Fitting a minibinder to a SnoaL-like domain

A protein surface that mixes oily side chains with charged ones asks two things of a binder. The nonpolar parts have to be covered closely enough to exclude water, while any polar group that loses its water needs another partner. The site here, on a SnoaL-like domain-containing protein from Hyphomicrobiales, posed that problem with strands rich in valine and aromatic residues, accompanied by acids, arginines and exposed backbone.

The target sequence was: MSGLLRSRDPSIVDELWSDGFRLVGSEVGEMATSREQLVALFRKLFTRTVRYAFDFPIVEVDVDGNVAWLFAEGALLADDGEKSERLPYRLTAVFTFADERWRWRLFSGAEPAPSLEAP

The starting design, a 90-residue minibinder, was: GREVEWEIRVRSHSASLLFALLFIFARDKDGRTVYNKSVQLPDPIPPGEESAPVIIKVDDPDAEVRVNVISHAKGNGPPEYEVIIRRLNQ

The predicted pose of the binder on its target:
């Protein structure tokens, strides 16, 4: 998935999509619950000047029967050709095993909020 | 920089066909990820056999490759497998 994002390869939709899949991104309103919405989401993303990739030094996976989940923590890399930024990022993903393969069921990405200094 | 190729195989010790989704990453000496890819093996692995190789290219000769596996096999208990990671000299 991350390599297809870096290269702006539209086949990322085919890697992620099966019936029942949902993507929740970190930006306001960034959600896809249909294949058409997922295509539109990546089309919009790929037209931006900035190119994105993930750097996840922490990756934990676990499996229980036909369900698996992944927690990844690190950064979203944003590169506009002149500079690169690292934005803190967490990914939670769920997979289901069906039709002799593991399929993405949920992609939930979030930027951690800064700590609040409150009495 | 200079690319290094790595070969990844999964050897099945399960009693039935083993299906595997691989999360492949490489980290530099500072612990930063310099490669990250998921690979659904196209064919299940029969008992006692190895998968076809997955070849990756890592643009950091000092990086180390790690693999997390999500696996499925019919039967009681967790699926049994071995991940074989080999650096190919280039």
């Amino acid at each position: 998935m991350s390599g297809l994002l870096r290269s702006r390869d539209p086949s990322i939709v085919d890697e992620l999509w099966s019936d029942g899949f949902r993507l929740v991104g970190s930006e306001v309103g960034e959600m896809a619950t249909s294949r058409e919405q997922l295509v539109a989401l990546f089309r919009k993303l790929f037209t931006r000047t900035v190119r994105y990739a993930f750097d996840f030094p922490i990756v934990e996976v676990d499996v229980d029967g036909n369900v698996a989940w992944l927690f990844a923590e690190g950064a979203l890399l944003a590169d506009d050709g002149e500079k690169s930024e690292r934005l803190p990022y967490r990914l939670t993903a769920v997979f289901t095993f069906a039709d002799e393969r593991w399929r993405w069921r949920l992609f939930s990405g979030a930027e951690p909020a800064p700590s609040l200094e409150a009495p | 920089g200079r690319e290094v190729e790595w070969e990844i195989r999964v050897r099945s010790h399960s009693a039935s066909l083993l299906f595997a989704l691989l999360f492949i990453f490489a980290r530099d000496k500072d612990g930063r990820t310099v490669y990250n890819k998921s690979v659904q093996l196209p064919d299940p692995i029969p008992p006692g056999e190895e998968s076809a190789p997955v070849i990756i290219k890592v643009d950091d000769p000092d990086a180390e490759v790690r693999v997390n596996v999500i696996s499925h096999a019919k039967g009681n208990g967790p699926p049994e497998y071995e991940v074989i990671i080999r650096r190919l000299n280039q």

Nothing here was measured, as both the structures and the effects on binding came from a computer model's assessment of the interface. A script chose the mutations, all in the binder, and each variant was compared with the working design, meaning the highest-ranked sequence up to that point.

At the start, the binder's Phe19, Leu21 and Phe23, on its second strand, and Ile70 and His72, on its fifth, lay across a target patch that included Val61, Leu70, Phe95, Phe97 and Trp102. The binder's Arg27 and Thr33 made hydrogen bonds around the target's Asp55, Phe56 and Pro57, and its third strand ran past the target's N-terminus.

The first variant changed arginine 32 to asparagine and serine 71 to alanine, and was predicted to weaken binding severely. Arg32, in a binder loop, had sat near the like charge of the target's Arg86, while Ser71 only grazed the target's Val63 and Trp102. The model could not place the variant with confidence, and the old contacts offered no clear reason, since removing a repulsion would ordinarily be welcome.

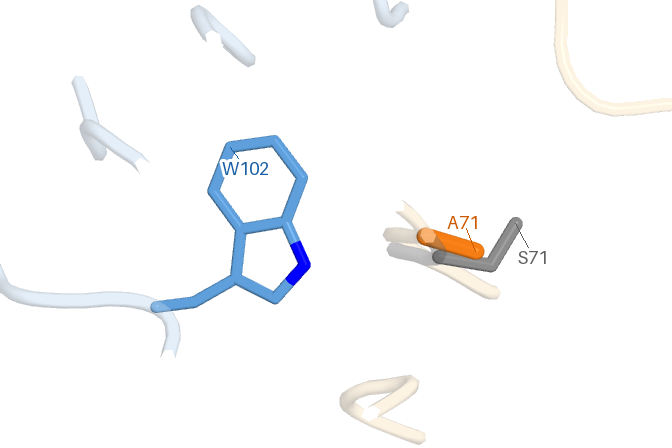
Serine 71 to alanine near the target's Trp102, with the old side chain in gray, the new one in orange and target residues in blue. In every panel, a dashed line is a polar contact in that particular model; a bond that most other predictions lack is treated as absent in the text.

Changing leucine 21 to methionine and serine 71 to lysine was disfavored by the calculation. Met21 kept leucine's contacts with the target's Phe95 and Trp102 and also reached Trp104, Lys71 stayed as peripheral as serine, and the binder's Asn68 gained a hydrogen bond to the backbone of the target's Val59. These gains did not explain the decline, and the starting sequence remained the working design.

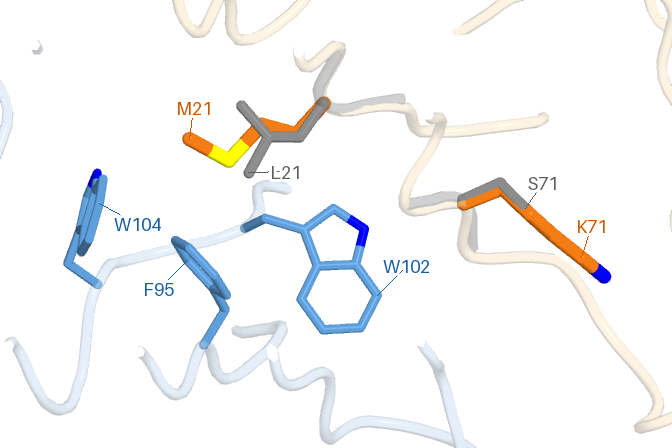
Leucine 21 to methionine and serine 71 to lysine, with the target's Phe95, Trp102 and Trp104.

Phenylalanine 19 to leucine, together with valine 69 to tyrosine, ranked far lower. Phe19 had rested against the target's Phe97 and Glu100, whereas Val69 had only brushed the target's Val61. No reliable binding arrangement emerged. Losing the flat ring at 19 or crowding the fifth strand at 69 could each have been responsible.

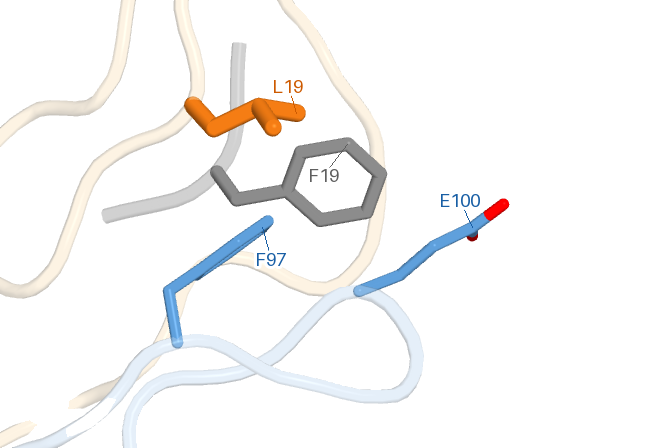
Phenylalanine 19 to leucine beside the target's Phe97 and Glu100.

Asparagine 36 to leucine was predicted to stabilize the complex. On the binder's third strand, the asparagine had leaned on the target's Ser2, and the leucine reached the target's Phe56. Putting a nonpolar side chain against that residue plausibly outweighed the loss of a hydrogen bond between the binder's Ser38 and the backbone of the target's Met1. Leu36 joined the working design.

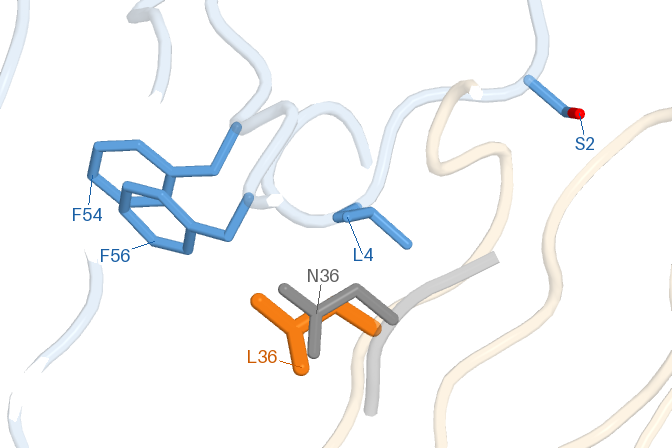
Asparagine 36 to leucine among the target's Ser2, Leu4, Phe54 and Phe56.

A variant with phenylalanine 23 to valine and lysine 37 to aspartate was expected to hurt. Phe23 had by now spanned the target's Leu70, Phe95 and Trp104, but valine reached only Leu70, and the binder's Phe25 lost touch with the target's Val59. Where Lys37 had no lasting partner, Asp37 bonded to the backbone of the target's Met1 but approached its negatively charged Glu15. Thinner hydrophobic cover and charge repulsion were both plausible costs, and the pair was dropped.

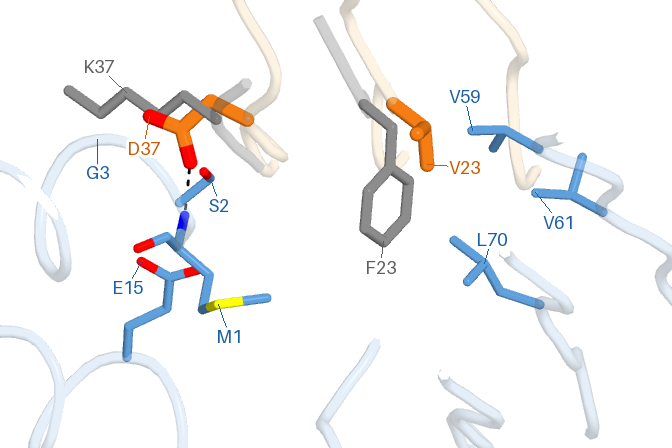
Phenylalanine 23 to valine and lysine 37 to aspartate, with target residues including Met1, Glu15, Val59 and Leu70.

The calculation favored phenylalanine 19 to tyrosine combined with arginine 32 to histidine. Tyr19 still lay against the target's Phe97 and Glu100, and its hydroxyl allowed a hydrogen bond to that glutamate. His32 removed the like-charge pairing with the target's Arg86 and settled against its Asp55, forming a hydrogen bond there too. Both changes made chemical sense, though their shares could not be separated, and both were carried forward.

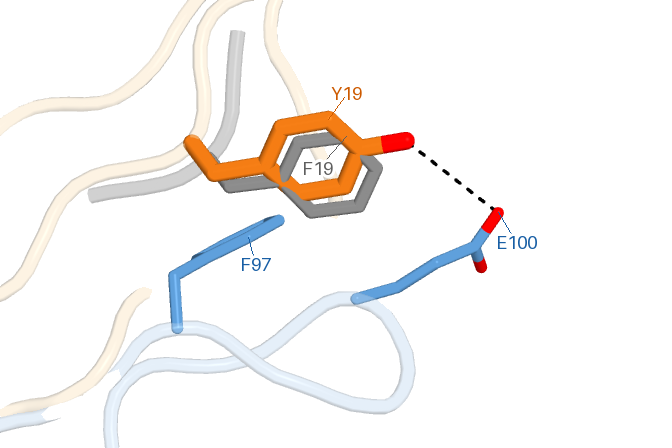
Phenylalanine 19 to tyrosine next to the target's Phe97 and Glu100.

Histidine 72 to phenylalanine was predicted to destabilize the complex. The histidine had done two jobs, contacting the target's Phe97 and Trp102 while hydrogen bonding to its Asn66. Phenylalanine kept the aromatic contacts and pressed against the target's Gly65 and Asn66, but could not make that bond, and the link from the binder's Tyr19 to the target's Glu100 also disappeared. A wholly nonpolar ring seemed a poor match for this polar loop, so His72 stayed.

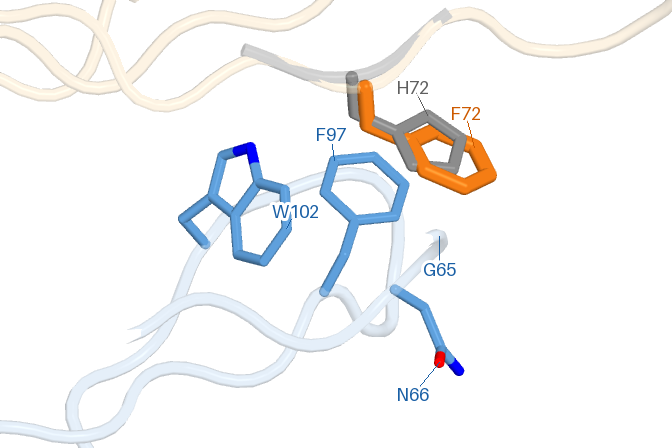
Histidine 72 to phenylalanine, with the target's Gly65, Asn66, Phe97 and Trp102.

Histidine 72 to tyrosine ranked about level with the working design. Tyrosine touched the same target residues as phenylalanine had and likewise lacked the bond to Asn66, so that bond was evidently not essential. Its hydroxyl may have suited the polar surroundings better, and this time the binder's Tyr19 did not lose its hydrogen bond. With nothing gained, histidine was retained.

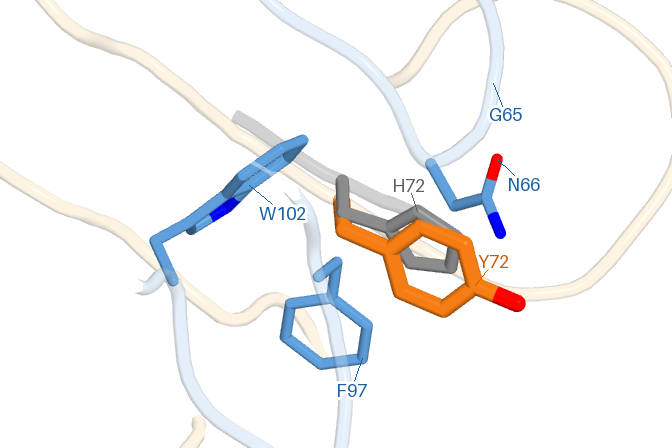
Histidine 72 to tyrosine amid the target's Gly65, Asn66, Phe97 and Trp102.

Pairing arginine 27 to serine with leucine 36 to arginine was expected to hurt badly. Arg27 had lain along the target's Pro57 and hydrogen bonded to the backbone of Phe56 and Pro57, while the short serine held on to nothing. Arg36 found the target's Phe54 and its backbone, but gave up leucine's contact with Phe56 and a main-chain bond to the target's Gly3. The binder's His32 and Phe23 also lost their links to the target's Asp55 and Trp104, respectively, suggesting that the disturbance had spread.

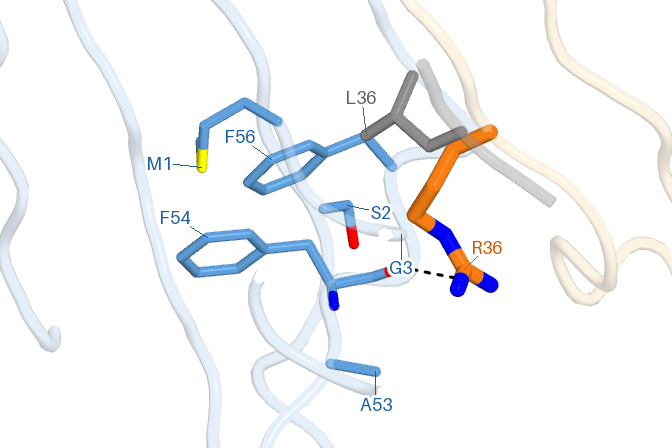
Leucine 36 to arginine, with target residues including Ser2, Gly3, Phe54 and Phe56.

Arginine 27 to asparagine with isoleucine 70 to phenylalanine ranked lower. Asn27, like serine, made no steady contact with the target. Phe70 kept isoleucine's neighbors, the target's Val61, Val63, Ala68, Phe95 and Trp102, adding contact with Trp69 and a main-chain hydrogen bond to Trp102. Meanwhile the binder's Phe23 slipped off the target's Trp104, and its Leu36 off Phe56. The lost arginine or the bulkier ring might have loosened the fit, and neither mutation was kept.

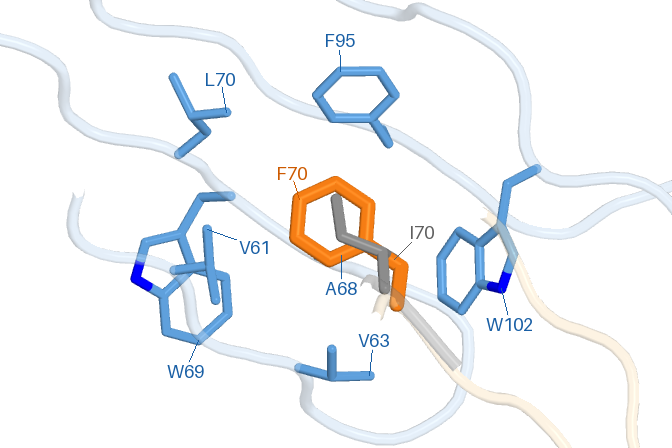
Isoleucine 70 to phenylalanine, with target residues including Val61, Val63, Ala68, Trp69, Phe95 and Trp102.

The calculation strongly disfavored arginine 27 to leucine alongside histidine 32 to glutamine. Leu27 had no persistent target partner, and Gln32 merely skimmed the target's Asp55 and Arg86 where histidine had been bonded to Asp55. The binder's Asn68 gained a bond to the backbone of the target's Val59, but its Phe23 again left Trp104. Every replacement of Arg27 had lost the grip on the target's loop, suggesting that its long reach and hydrogen bond donors mattered, although it was never mutated alone.

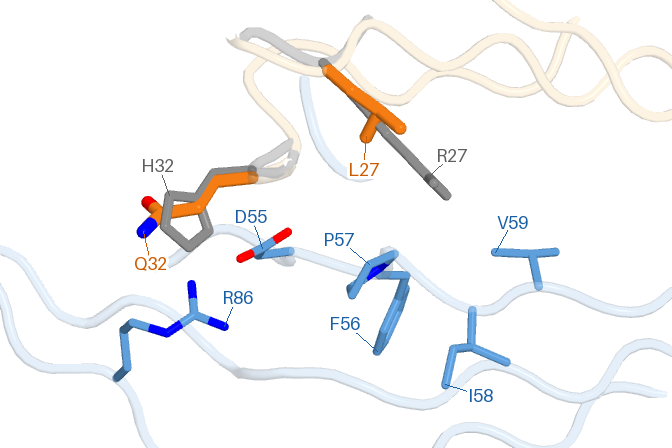
Arginine 27 to leucine and histidine 32 to glutamine, with target residues including Asp55, Phe56, Pro57 and Arg86.

Serine 38 to isoleucine was predicted to weaken binding. The serine, on the binder's third strand, had hydrogen bonded to the target's Glu15, and isoleucine traded that for contact with the target's Trp104. The extra nonpolar contact apparently did not pay for depriving a carboxylate of its partner, and Ser38 remained.

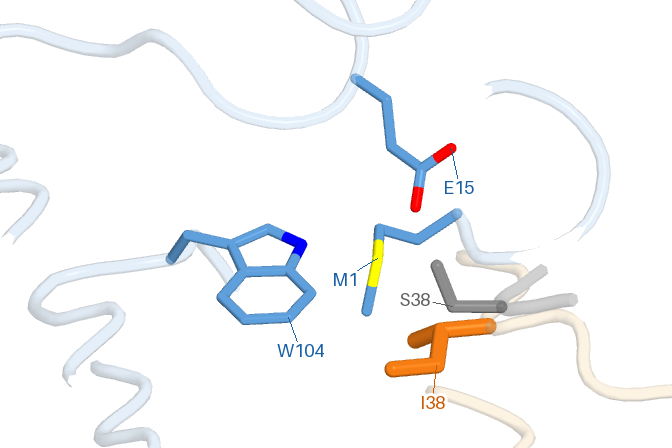
Isoleucine replacing serine 38, near the target's Met1, Glu15 and Trp104.

Isoleucine 70 to lysine was predicted to destabilize the complex greatly. The isoleucine had been nestled among the target's Val61, Val63, Ala68, Phe95 and Trp102, and with lysine the model found no convincing way to dock the binder. The likely cause was the cost of pulling a charged amine out of water into such nonpolar surroundings.

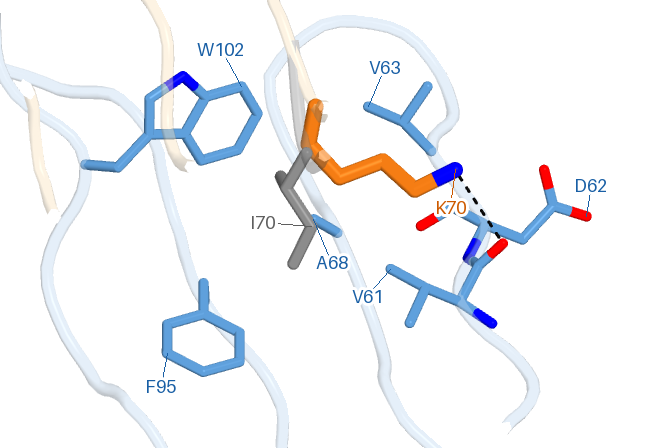
Isoleucine 70 to lysine, with target residues including Val61, Val63, Ala68, Phe95 and Trp102.

Asparagine 68 to valine made no appreciable difference to predicted binding. Both side chains, on the binder's fifth strand, rested on the target's Val61. Becoming nonpolar without reaching anything new seemed to be worth little, and the working design was unchanged.

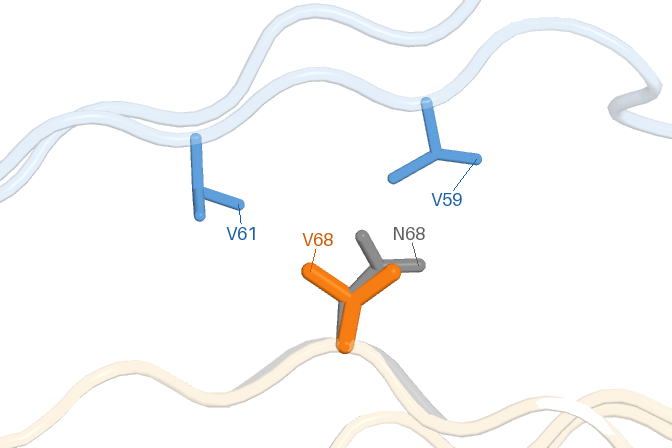
Asparagine 68 to valine beside the target's Val59 and Val61.

Glycine 31 to alanine plus valine 69 to phenylalanine ranked far lower. Before and after, the binder's residue 31 had only glancing contact with the target's Asp55, as did its residue 69 with the target's Val61, so the contacts did not account for the result. The trouble may have been internal, since glycine permits loop shapes that alanine resists, and both variants with a large ring at 69 had fared very poorly.

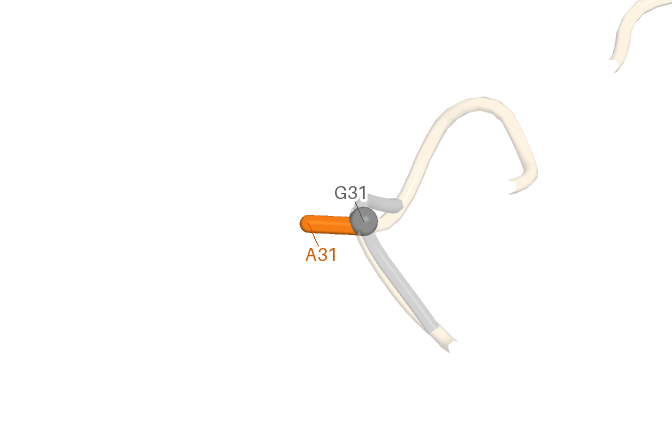
Glycine 31 to alanine, with no target residue near enough to be drawn.

Tyrosine 19 to histidine with serine 71 to alanine was predicted to strengthen binding. His19 stayed against the target's Phe97 and Glu100 without tyrosine's hydrogen bond, and Ala71 grazed the target's Val63 and Trp102 just as serine had. The contacts left the gain unexplained, though they suggested that the bond to Glu100 was dispensable. Both mutations entered the working design. Ala71 had also been in the poorly ranked first variant, a reminder that a pair's outcome cannot be assigned to each member.

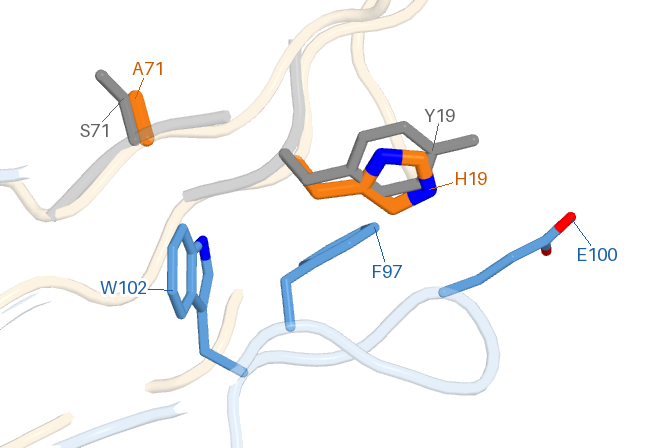
Tyrosine 19 to histidine and serine 71 to alanine, with the target's Phe97, Glu100 and Trp102.

Alanine 20 to glutamate and histidine 72 to phenylalanine were together expected to hurt a great deal. Ala20 had been just within reach of the target's Trp102, and His72 had engaged its Asn66, Phe97 and Trp102. The variant's position on the target was left uncertain. Phe72 alone had cost less in an earlier working design, so a new charge on the binder's second strand probably added to the damage.

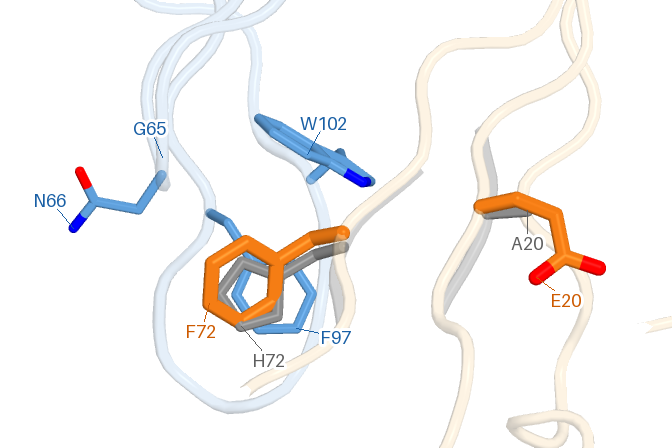
Histidine 72 to phenylalanine and alanine 20 to glutamate, with the target's Gly65, Asn66, Phe97 and Trp102.

Asparagine 68 to phenylalanine was expected to help. Where asparagine and valine had reached only the target's Val61, the ring covered Val59 as well, and the binder's Ile70 regained contact with Val61. The binder's Arg27 lost its bond to the backbone of the target's Pro57, but the wider nonpolar cover apparently more than compensated. Phe68 was adopted.

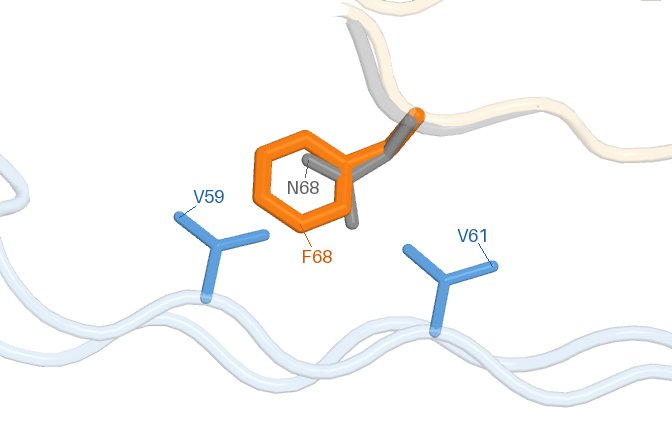
Asparagine 68 to phenylalanine against the target's Val59 and Val61.

Leucine 21 to aspartate was heavily disfavored by the calculation. Leucine had sat against the target's Phe95 and Trp102, and the variant yielded no trustworthy complex. A short, negatively charged side chain would be expected to cover those rings poorly and to be costly to bury, so Leu21 was kept.

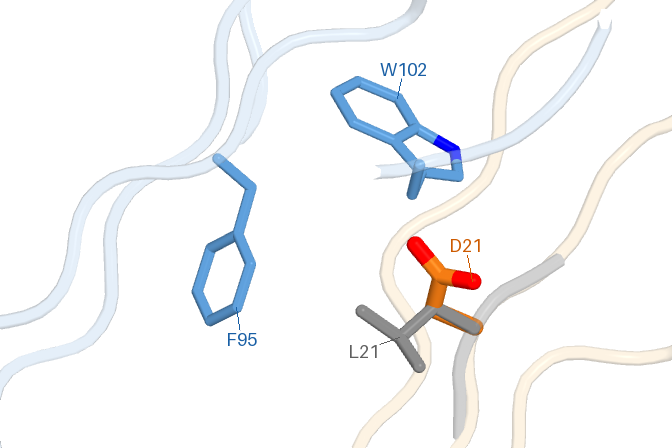
Leucine 21 to aspartate, overlaid on the working design's pose, with the target's Phe95 and Trp102.

The best design overall was the one produced by asparagine 68 to phenylalanine. It differed from the start by His19, His32, Leu36, Phe68 and Ala71, ranked far higher, and had a confidently predicted interface.

Its sequence was: GREVEWEIRVRSHSASLLHALLFIFARDKDGHTVYLKSVQLPDPIPPGEESAPVIIKVDDPDAEVRVFVIAHAKGNGPPEYEVIIRRLNQ

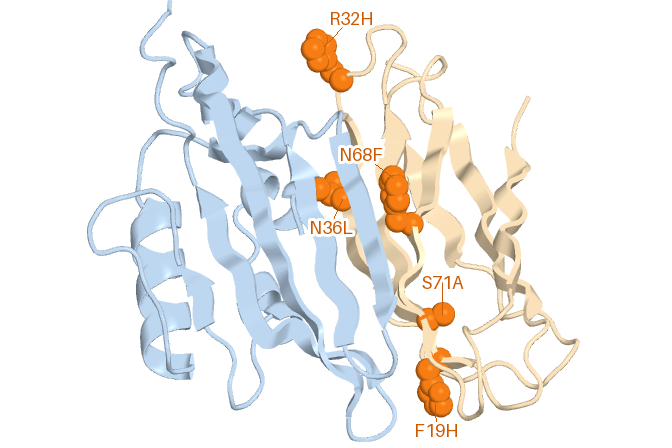
The whole final complex, with the target in pale blue, the binder in pale orange and the side chains that differ from the start as orange spheres.

For this target, the predictions favored a nonpolar center, with the binder's Leu21, Phe23 and Ile70 covering the patch around the target's Phe95, Trp102 and Trp104, extended by the binder's Phe25 and a large ring at 68 over the target's Val59 and Val61. At the rim near the target's Phe97, they favored rings with some polarity, namely histidine or tyrosine at binder positions 19 and 72. Leucine was preferred to asparagine at binder position 36, although in the final model it contacted only the target's Ser2.

Around that center, the favored design kept polar partners in place. The binder's Arg27, His32 and Thr33 held the target's Asp55 to Pro57 segment, its Ser38 met the target's Glu15, and its Gln40 bonded to the backbone of the target's Trp102. The clearest things to avoid, by these calculations, were a charge at binder position 21 or 70, a purely nonpolar ring at 72, and isoleucine in place of the hydroxyl at 38. On weaker evidence from paired mutations, the predictions also argued against replacing Arg27, shrinking Phe23, putting an acid at 20 or 37, or placing a bulky ring at 69.